# Nanobody mutations against a Weeksellaceae DUF4833 protein

The target was a DUF4833 domain-containing protein from Weeksellaceae, possibly a single domain of it. Its site combined a hydrophobic helical patch, a glycine-rich loop bearing a leucine, and a group of polar and charged side chains.

Target sequence: MKSIYLLPLILFSIFVQAQKGYPTPPTSTNRLFYIQHNESKNTFVYDAIFSTKEHLDEQNPVNIYRILYEANGEKKTLTAIQKKLAYGLKIKKKEKNVFLLTLVSYPSQQLILKLNAKKHPVVLTTVNGKEMTLNRVFLKKKSGTGGLSVKLDYILFHGTDKNGNSIQEKIIL

Starting nanobody (VHH, 115 residues): QLQLVESGGGLVQAGGSMRLSCAASRNVDIIAVGWHRQAPGKQRELVAKIEFDETNYADSVKGRFTISRDNTKNTVYLQMNSLKVEDTAVYYCAALVAKTRKEYWGQGTQVTVSS

A model of the two together, with the target as the first chain:
Amino acid sequence: MKSIYLLPLILFSIFVQAQKGYPTPPTSTNRLFYIQHNESKNTFVYDAIFSTKEHLDEQNPVNIYRILYEANGEKKTLTAIQKKLAYGLKIKKKEKNVFLLTLVSYPSQQLILKLNAKKHPVVLTTVNGKEMTLNRVFLKKKSGTGGLSVKLDYILFHGTDKNGNSIQEKIIL
Amino acid sequence: QLQLVESGGGLVQAGGSMRLSCAASRNVDIIAVGWHRQAPGKQRELVAKIEFDETNYADSVKGRFTISRDNTKNTVYLQMNSLKVEDTAVYYCAALVAKTRKEYWGQGTQVTVSS
């Protein structure tokens, strides 16, 4: 009787390196989200500010700072022009612990700051009809156009859905 | 209206250095200021910029070129070291002004790198 040999299935494990090459800011229980763009590893970080353990600061509920990863990881505040024209927020209190946030540079995207069921601060937004808890925004600035104006190819929103699954949604501009 | 005037271009041997200057006619709040270049038959490309207080460089010039700004003189500089024939181009200064949200461009200065 002839023996049947099973040939081993050669499985090529494609190691998919995360395409970022971008640092992740240190974790924080007050972390809302951060913004990065393709021209720099410097990162704009948005953290909640509490006045008490259970109450977001009514006058200034969000602290915004930079981590200068292109330098030695130095933390810096926003410049006045960055705050006014680019990475600053307009903030409108809707009720206790609920704020409408909009980026000054992209005001059509509404962000809702609130506390989740575990009393952790989160930012909710809807992109392409999908609601997420936001954790990262990535800006793809158009390159090779020869200008200084910020023109974007797309914005990538990273977050988690209501089931805690990672999702991302792209807005092409 | 804002005018930008470049100076400092010319002929230089490969491996040499050159400093370009860009003087602004007025002191205005700037979102970004920087240098672009256009070689013959090529598209214009960003070389270096200062956006707010952060600098960025094209990969092709990183480590060789340095952008800097002297706000007391309303002037931006491009220090170009270790020049290569491939750096031959017309170099343009540009500024994005905060109040107007408009880009303003200089007339350009020729940089020629000979081997």
């Amino acid at each position: 009787m002839k023996s049947i040999y099973l040939l081993p299935l050669i499985l090529f494990s494609i190691f998919v390196q995360a395409q970022k090459g971008y640092p992740t800011p240190p974790t924080s229980t007050n972390r809302l989200f951060y913004i990065q763009h393709n021209e720099s590893k410097n990162t704009f970080v948005y953290d909640a500010i509490f006045s008490t353990k259970e109450h977001l600061d009514e006058q200034n509920p969000v602290n915004i700072y930079r981590i200068l990863y292109e330098a030695n990881g130095e933390k810096k505040t926003l410049t006045a022009i960055q705050k006014k024209l680019a990475y600053g927020l307009k903030i409108k209190k809707k009720e206790k612990n609920v704020f409408l946030l909009t980026l000054v540079s992209y005001p059509s995207q509404q962000l809702i700051l609130k506390l989740n069921a575990k009393k952790h601060p989160v930012v909710l937004t809807t992109v392409n009809g999908k609601e997420m808890t936001l954790n990262r925004v990535f800006l793809k600035k158009k390159s090779g156009t020869g200008g200084l104006s910020v023109k974007l190819d797309y914005i990538l929103f990273h977050g988690t859905d209501k089931n805690g699954n990672s999702i991302q949604e792209k807005i092409i501009l | 209206q804002l005018q930008l005037v470049e100076s400092g271009g010319g002929l230089v041997q490969a491996g040499g250095s050159m400093r370009l200057s860009c003087a602004a006619s007025r002191n205005v709040d700037i979102i970004a200021v920087g240098w672009h270049r256009q070689a013959p038959g090529k598209q214009r490309e960003l070389v270096a910029k200062i956006e707010f207080d952060e600098t960025n460089y094209a990969d092709s010039v990183k480590g060789r070129f340095t952008i800097s700004r002297d706000n007391t003189k309303n002037t931006v500089y491009l220090q170009m070291n270790s020049l290569k024939v491939e750096d031959t181009a017309v170099y343009y200064c540009a500024a994005l002004v905060a109040k107007t949200r408009k880009e303003y461009w200089g007339q350009g200065t020729q940089v020629t790198v000979s081997s």

Numbering is sequential along each chain and follows no antibody scheme. Initially, binder A32, H36, K49, A94, L96 and E103 surrounded target L148 in the loop. Binder D29, I31 and F52 met the helical patch at target I81, Q82, L85 and A86, while charged CDR2 residues paired with target E39, R66, K76 and K141.

All structures, and every verdict on whether a mutation strengthened, weakened or preserved binding, were computed rather than measured. Each variant was compared with its parent, the best design up to that point, and its mutations were carried forward only where stated.

1. The sequence containing E103W was predicted to bind the target more loosely. In CDR3, glutamate had touched target G147 and L148 and hydrogen-bonded to the L148 backbone. Tryptophan kept only the G147 contact, and binder A32 and H36 also lost hold of target L148, suggesting that the bulky ring displaced the loop.

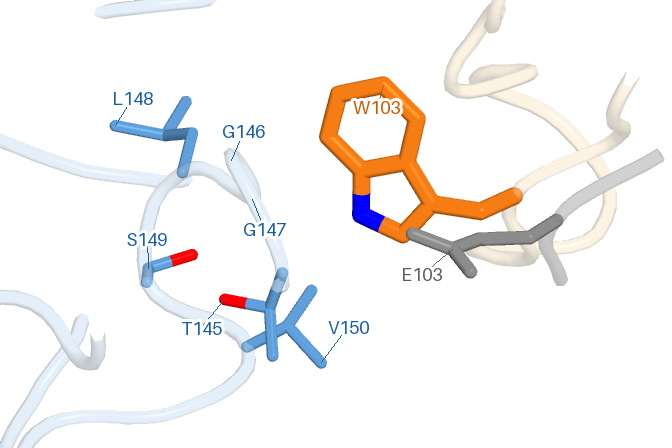
E103W beside target G147, L148 and S149, with the old side chain gray, the new one orange and target residues blue. Throughout, dashed lines are the polar contacts of just the one model drawn; the description keeps to bonds found in a majority of the models.

2. Applied to this binder, D53P was predicted to be highly detrimental to binding. The CDR2 aspartate had formed salt bridges with target R66 and K76 and rested against target T79. Proline removed the charge and restricted the backbone, either of which could have mattered, but the variant could not be placed reliably on the target.

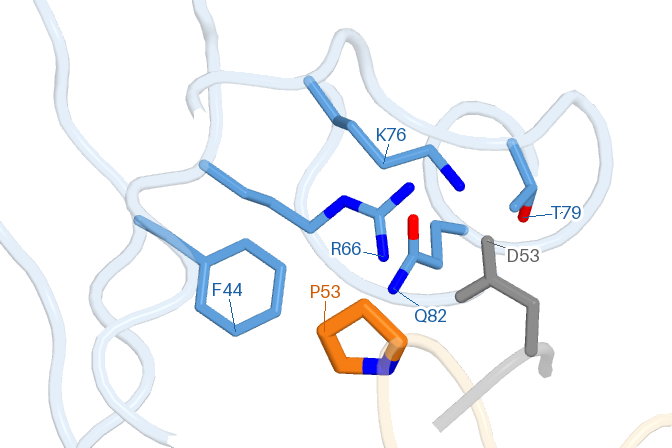
D53P laid onto the parent's pose, near target R66, K76 and T79.

3. With D53Y and N56Y, modelled binding got much worse. Tyrosines replaced both the aspartate paired with target R66 and K76 and the asparagine bonded to the backbone of target E39. No trustworthy complex emerged, so lost polar contacts and crowding remained only possible causes, and neither mutation could be singled out.

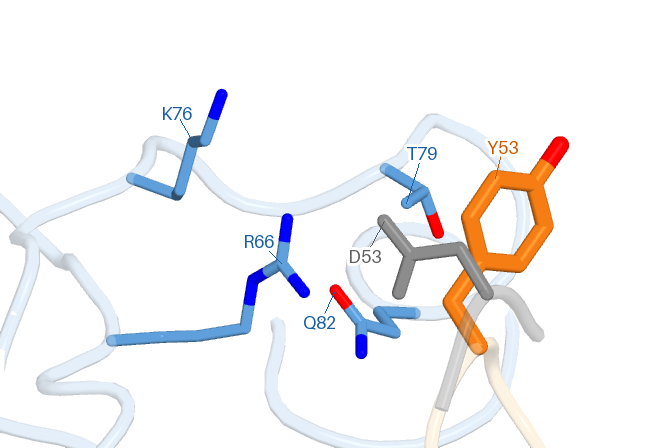
D53Y with target R66, K76, T79 and Q82.

4. In silico, K49N sharply lowered affinity. The CDR2 lysine had formed a salt bridge with target E39 and lain against target L148, despite the nearby positive charge of target K141. A short, neutral asparagine probably could fill neither role, although the variant's binding position was too uncertain to show this.

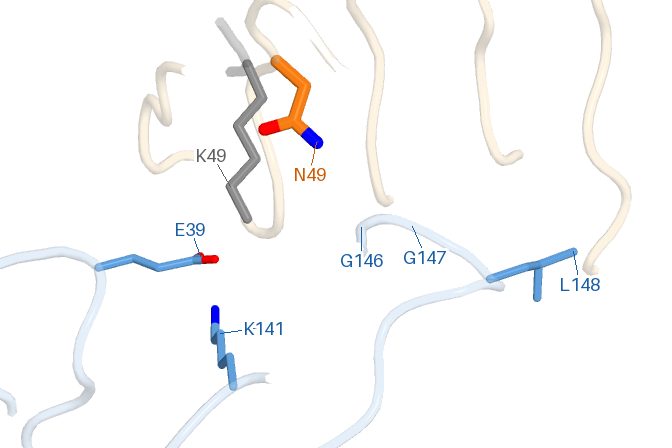
K49N with target E39, K141 and L148.

5. The variant carrying G34N was computed to hold the target less tightly. The CDR1 glycine had only grazed target L148. Asparagine met target G146 and the binder shifted, gaining contacts with target G144, T145 and H37 while binder A32 and H36 lost target L148. Glycine may have left room that the loop needed.

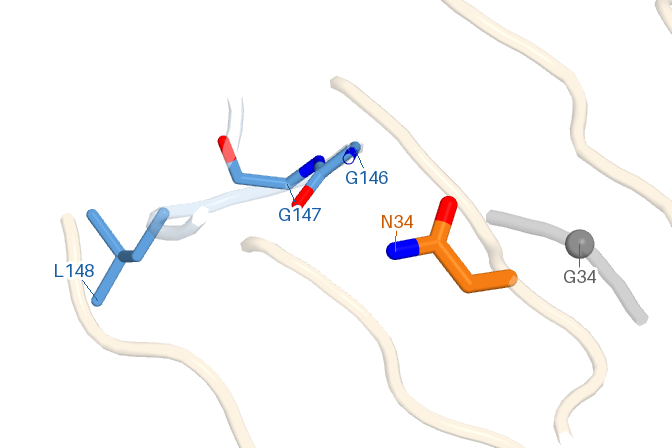
G34N beside target G146, G147 and L148.

6. Together, E51P and F52D were predicted to be very harmful to binding. Binder E51 had formed a salt bridge with target K141, and F52 had covered target I81, Q82 and A86. The new contacts could not be modelled with confidence. Losing the charge pair, constraining CDR2 and putting an acid against a hydrophobic patch were all plausible costs.

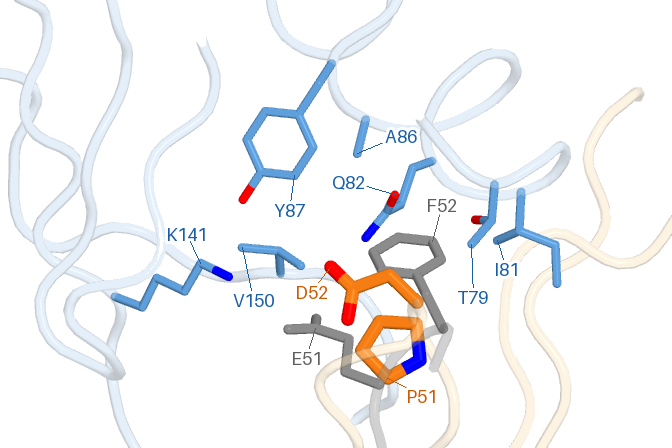
F52D and E51P with target I81, Q82, A86 and K141.

7. As for I30T with E103I, predicted binding stayed about where it was. Binder position 30 remained at the fringe of target I81. Isoleucine at 103 still touched target L148 but gave up the backbone hydrogen bond and the contact with target G147. That bond therefore appeared dispensable, at least in this pairing.

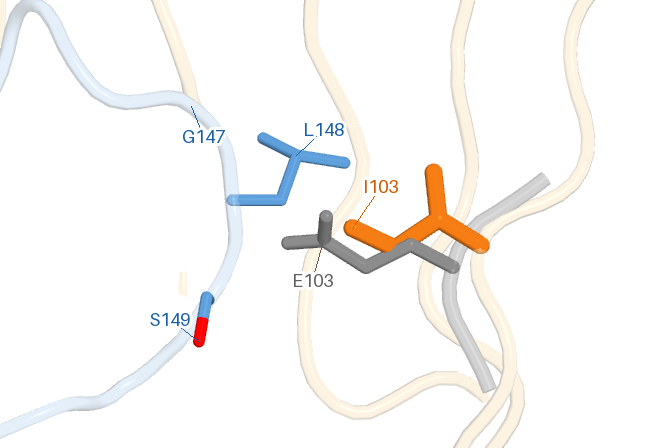
E103I beside target G147, L148 and S149.

8. In silico, D29E and E51L left affinity roughly unchanged. Binder E29 stayed against target I81 and added a salt bridge to target K84. Leucine at 51 exchanged the salt bridge to target K141 for contact with target V150 and removed a negative charge near target E39. Salt bridges from binder D53 to target K76 and binder E54 to target R66 also disappeared, so gains and losses may have cancelled.

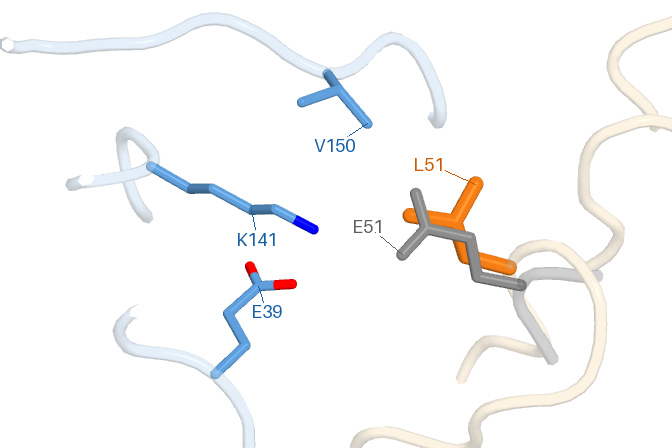
E51L with target E39, K141 and V150.

9. The sequence with I31P and N56F was expected to bind more weakly. Proline in CDR1 retained target L85 and also reached target I81. Phenylalanine at 56 lay against target S40, giving up the hydrogen bond to the target E39 backbone, and binder E54 lost its bond to target Q82. These polar losses or a stiffer CDR1 might have outweighed the added packing.

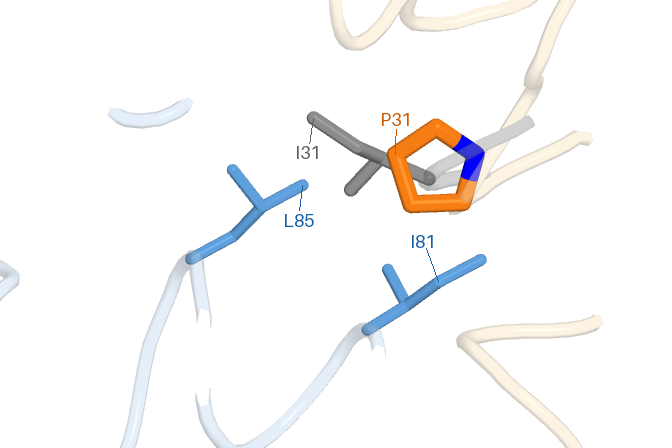
I31P beside target I81 and L85.

10. Applied together, N56F and E103N were predicted to benefit binding, and this variant became the parent. Phenylalanine traded the backbone hydrogen bond for packing against target E39. Asparagine at 103 preserved the contacts with target G147 and L148, including the backbone bond, without a charge that may have been costly to bury. Neither mutation was tested alone, so the gain belonged to the pair.

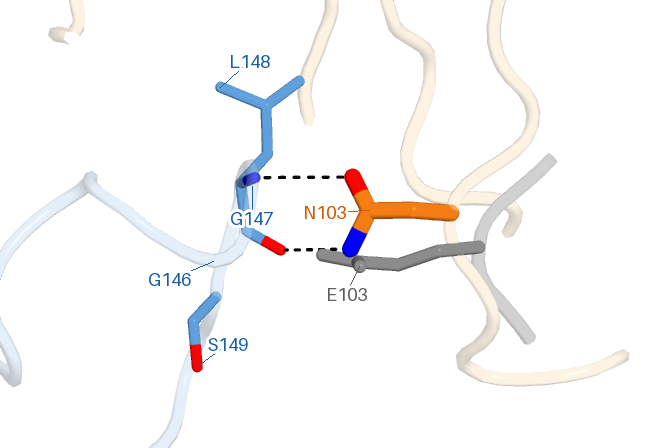
E103N with target G146, G147, L148 and S149.

11. With E54L, computed binding got far worse. The CDR2 glutamate had hydrogen-bonded to target N42 and Q82 and formed a salt bridge with target R66. Leucine replaced all of this with a contact to target L68. This part of the site evidently favored a polar partner over extra hydrophobic surface.

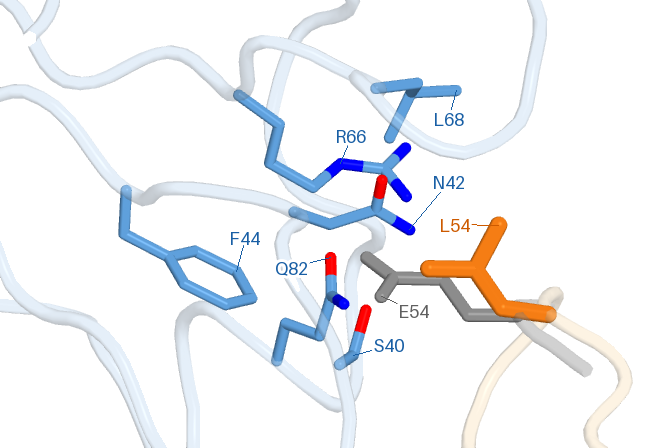
E54L among target N42, R66, L68 and Q82.

12. In silico, D29N raised affinity, and it was carried forward. The aspartate had only brushed target I81 in the parent, and asparagine made no lasting contact. Elsewhere, binder E51 reached target V150, while binder F52 took over target L85 from binder I31 and swapped its packing against target Q82 for a hydrogen bond from its own backbone. The benefit was probably indirect.

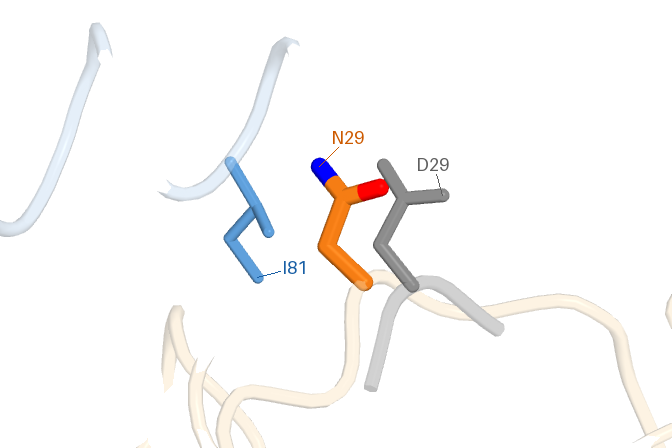
D29N near target I81.

13. The sequence containing A94Y was predicted to bind far more loosely. The small CDR3 alanine had sat against target L148, whereas tyrosine found no stable partner. Binder A32 and H36 lost target L148 as well, which suggested that the ring had crowded the leucine out of its pocket.

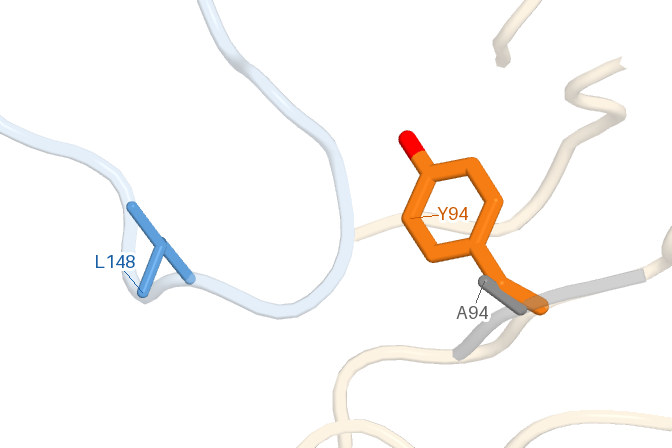
A94Y with target L148.

14. The combination of F52W and D53H was predicted to be strongly detrimental to binding. Tryptophan retained target I81, L85, A86 and V150 and the backbone bond to target Q82, while histidine retained the contacts with target T79 and I81. Only the contact between binder E51 and target V150 was lost, so the contacts did not explain so large a drop.

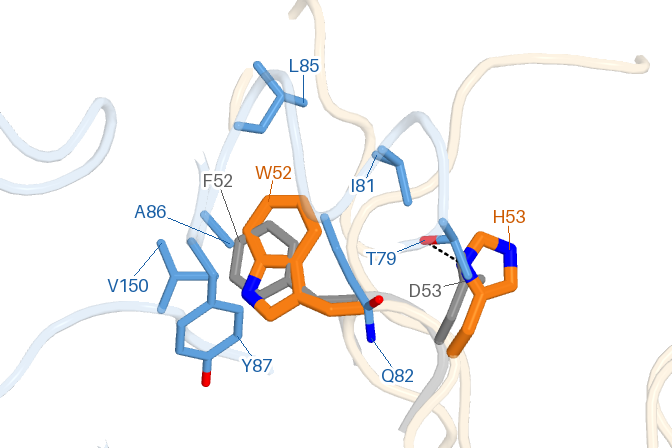
F52W and D53H with target T79, I81, Q82, L85, A86 and V150.

15. When it came to I30V and T55P, modelled binding got better, and both passed into the parent. Position 30 still only skimmed target I81, and neither residue at 55 made a persistent contact. Binder E54 gained a hydrogen bond to target N42, while binder D53 lost contact with target I81. Proline may have steadied CDR2, but its effect was not separated from the valine's.

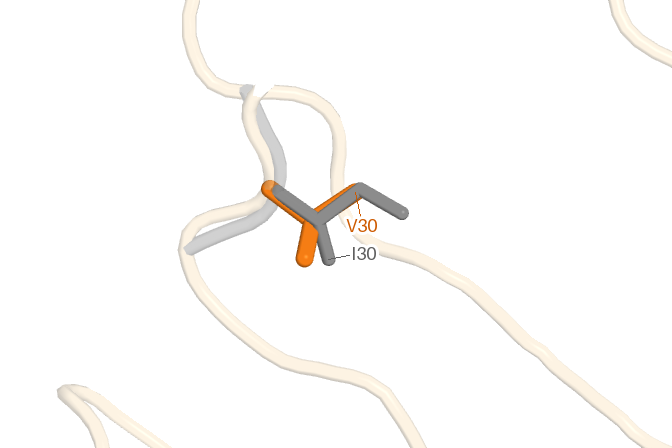
I30V, with no target residue close enough to be drawn.

16. In silico, F52M lowered affinity. Methionine kept target L85 and A86 and the backbone bond to target Q82, but exchanged target V150 for I81. New contacts from binder I31 to target V150 and binder D53 to target I81 did not compensate. A rigid phenyl ring may have suited the patch better than a flexible chain.

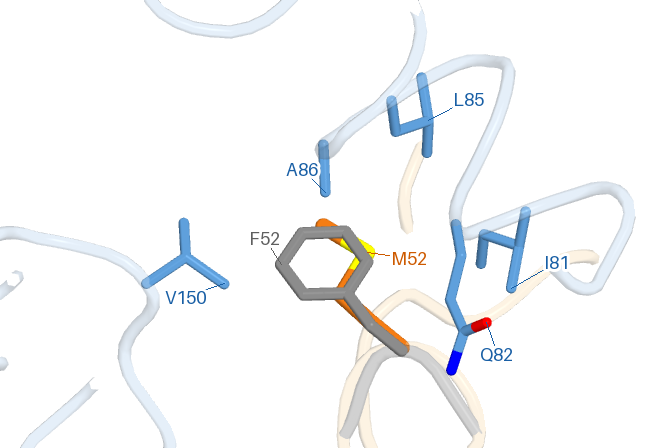
F52M among target I81, Q82, L85, A86 and V150.

17. The variant carrying E54D and F56Y was computed to bind less tightly. Glutamate at 54 had hydrogen-bonded to target H37 and N42, whereas the shorter aspartate scarcely reached target N42 and F44. Tyrosine at 56 stayed against target E39. Lost reach at 54 seemed the likelier cause, though the added hydroxyl at 56 could not be excluded.

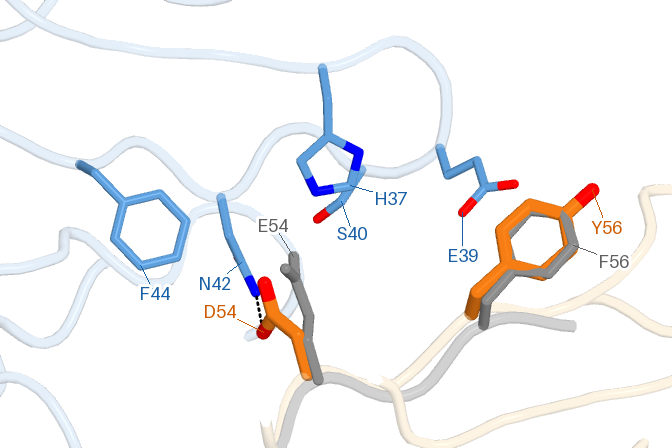
E54D and F56Y with target H37, E39, N42 and F44.

18. Applied to the parent, F56E and N103E were predicted to be highly detrimental to binding. Glutamate at 56 gained contact with target H37 and a salt bridge to target K141, but put a negative charge against target E39, where the ring had been. Glutamate at 103 kept the bond to the target L148 backbone and added target G147, and binder R44 bonded to the target G146 backbone. Repulsion or the burial of charge may have outweighed these additions.

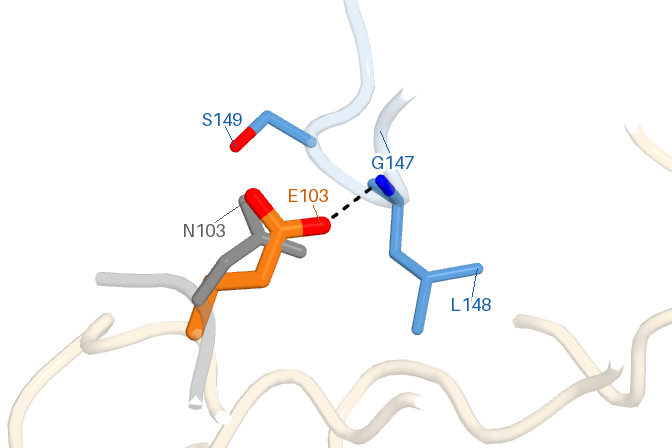
N103E beside target G147, L148 and S149.

The best design overall was variant 15, which carried D29N, I30V, T55P, N56F and E103N. It was predicted to bind far better than the starting nanobody, and its interface was modelled with confidence.

Final sequence: QLQLVESGGGLVQAGGSMRLSCAASRNVNVIAVGWHRQAPGKQRELVAKIEFDEPFYADSVKGRFTISRDNTKNTVYLQMNSLKVEDTAVYYCAALVAKTRKNYWGQGTQVTVSS

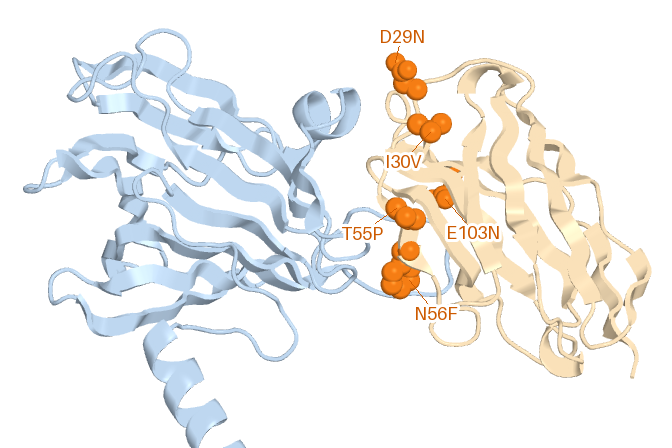
The whole final complex, with the target pale blue, the binder pale orange and side chains that differ from the start as orange spheres.

The predictions favored a binder that enclosed target L148 with A32, H36, K49, A94, L96 and N103, and laid W105 against the neighboring glycines. Small residues at binder positions 34 and 94 appeared to keep this pocket open. At the target's helical patch, phenylalanine at binder position 52 fared best, with I31 alongside.

On the polar side, the favored binder had K49 paired with target E39, D53 hydrogen-bonded to target T79, and a glutamate at 54 long enough to reach target H37 and N42. The salt bridge from binder E51 to target K141 seemed more negotiable. Neutral asparagine at 29 helped on its own, while F56 with N103, and V30 with P55, were supported only as pairs.

The predictions argued against large rings at binder positions 94 and 103, asparagine at 34 or 49, proline at 53 and leucine at 54. With less certainty, they also disfavored a shorter acid at 54 and an acid at 52 or 56. Added contacts did not make up for loosening the hold on target L148 or breaking the polar bonds of binder E54.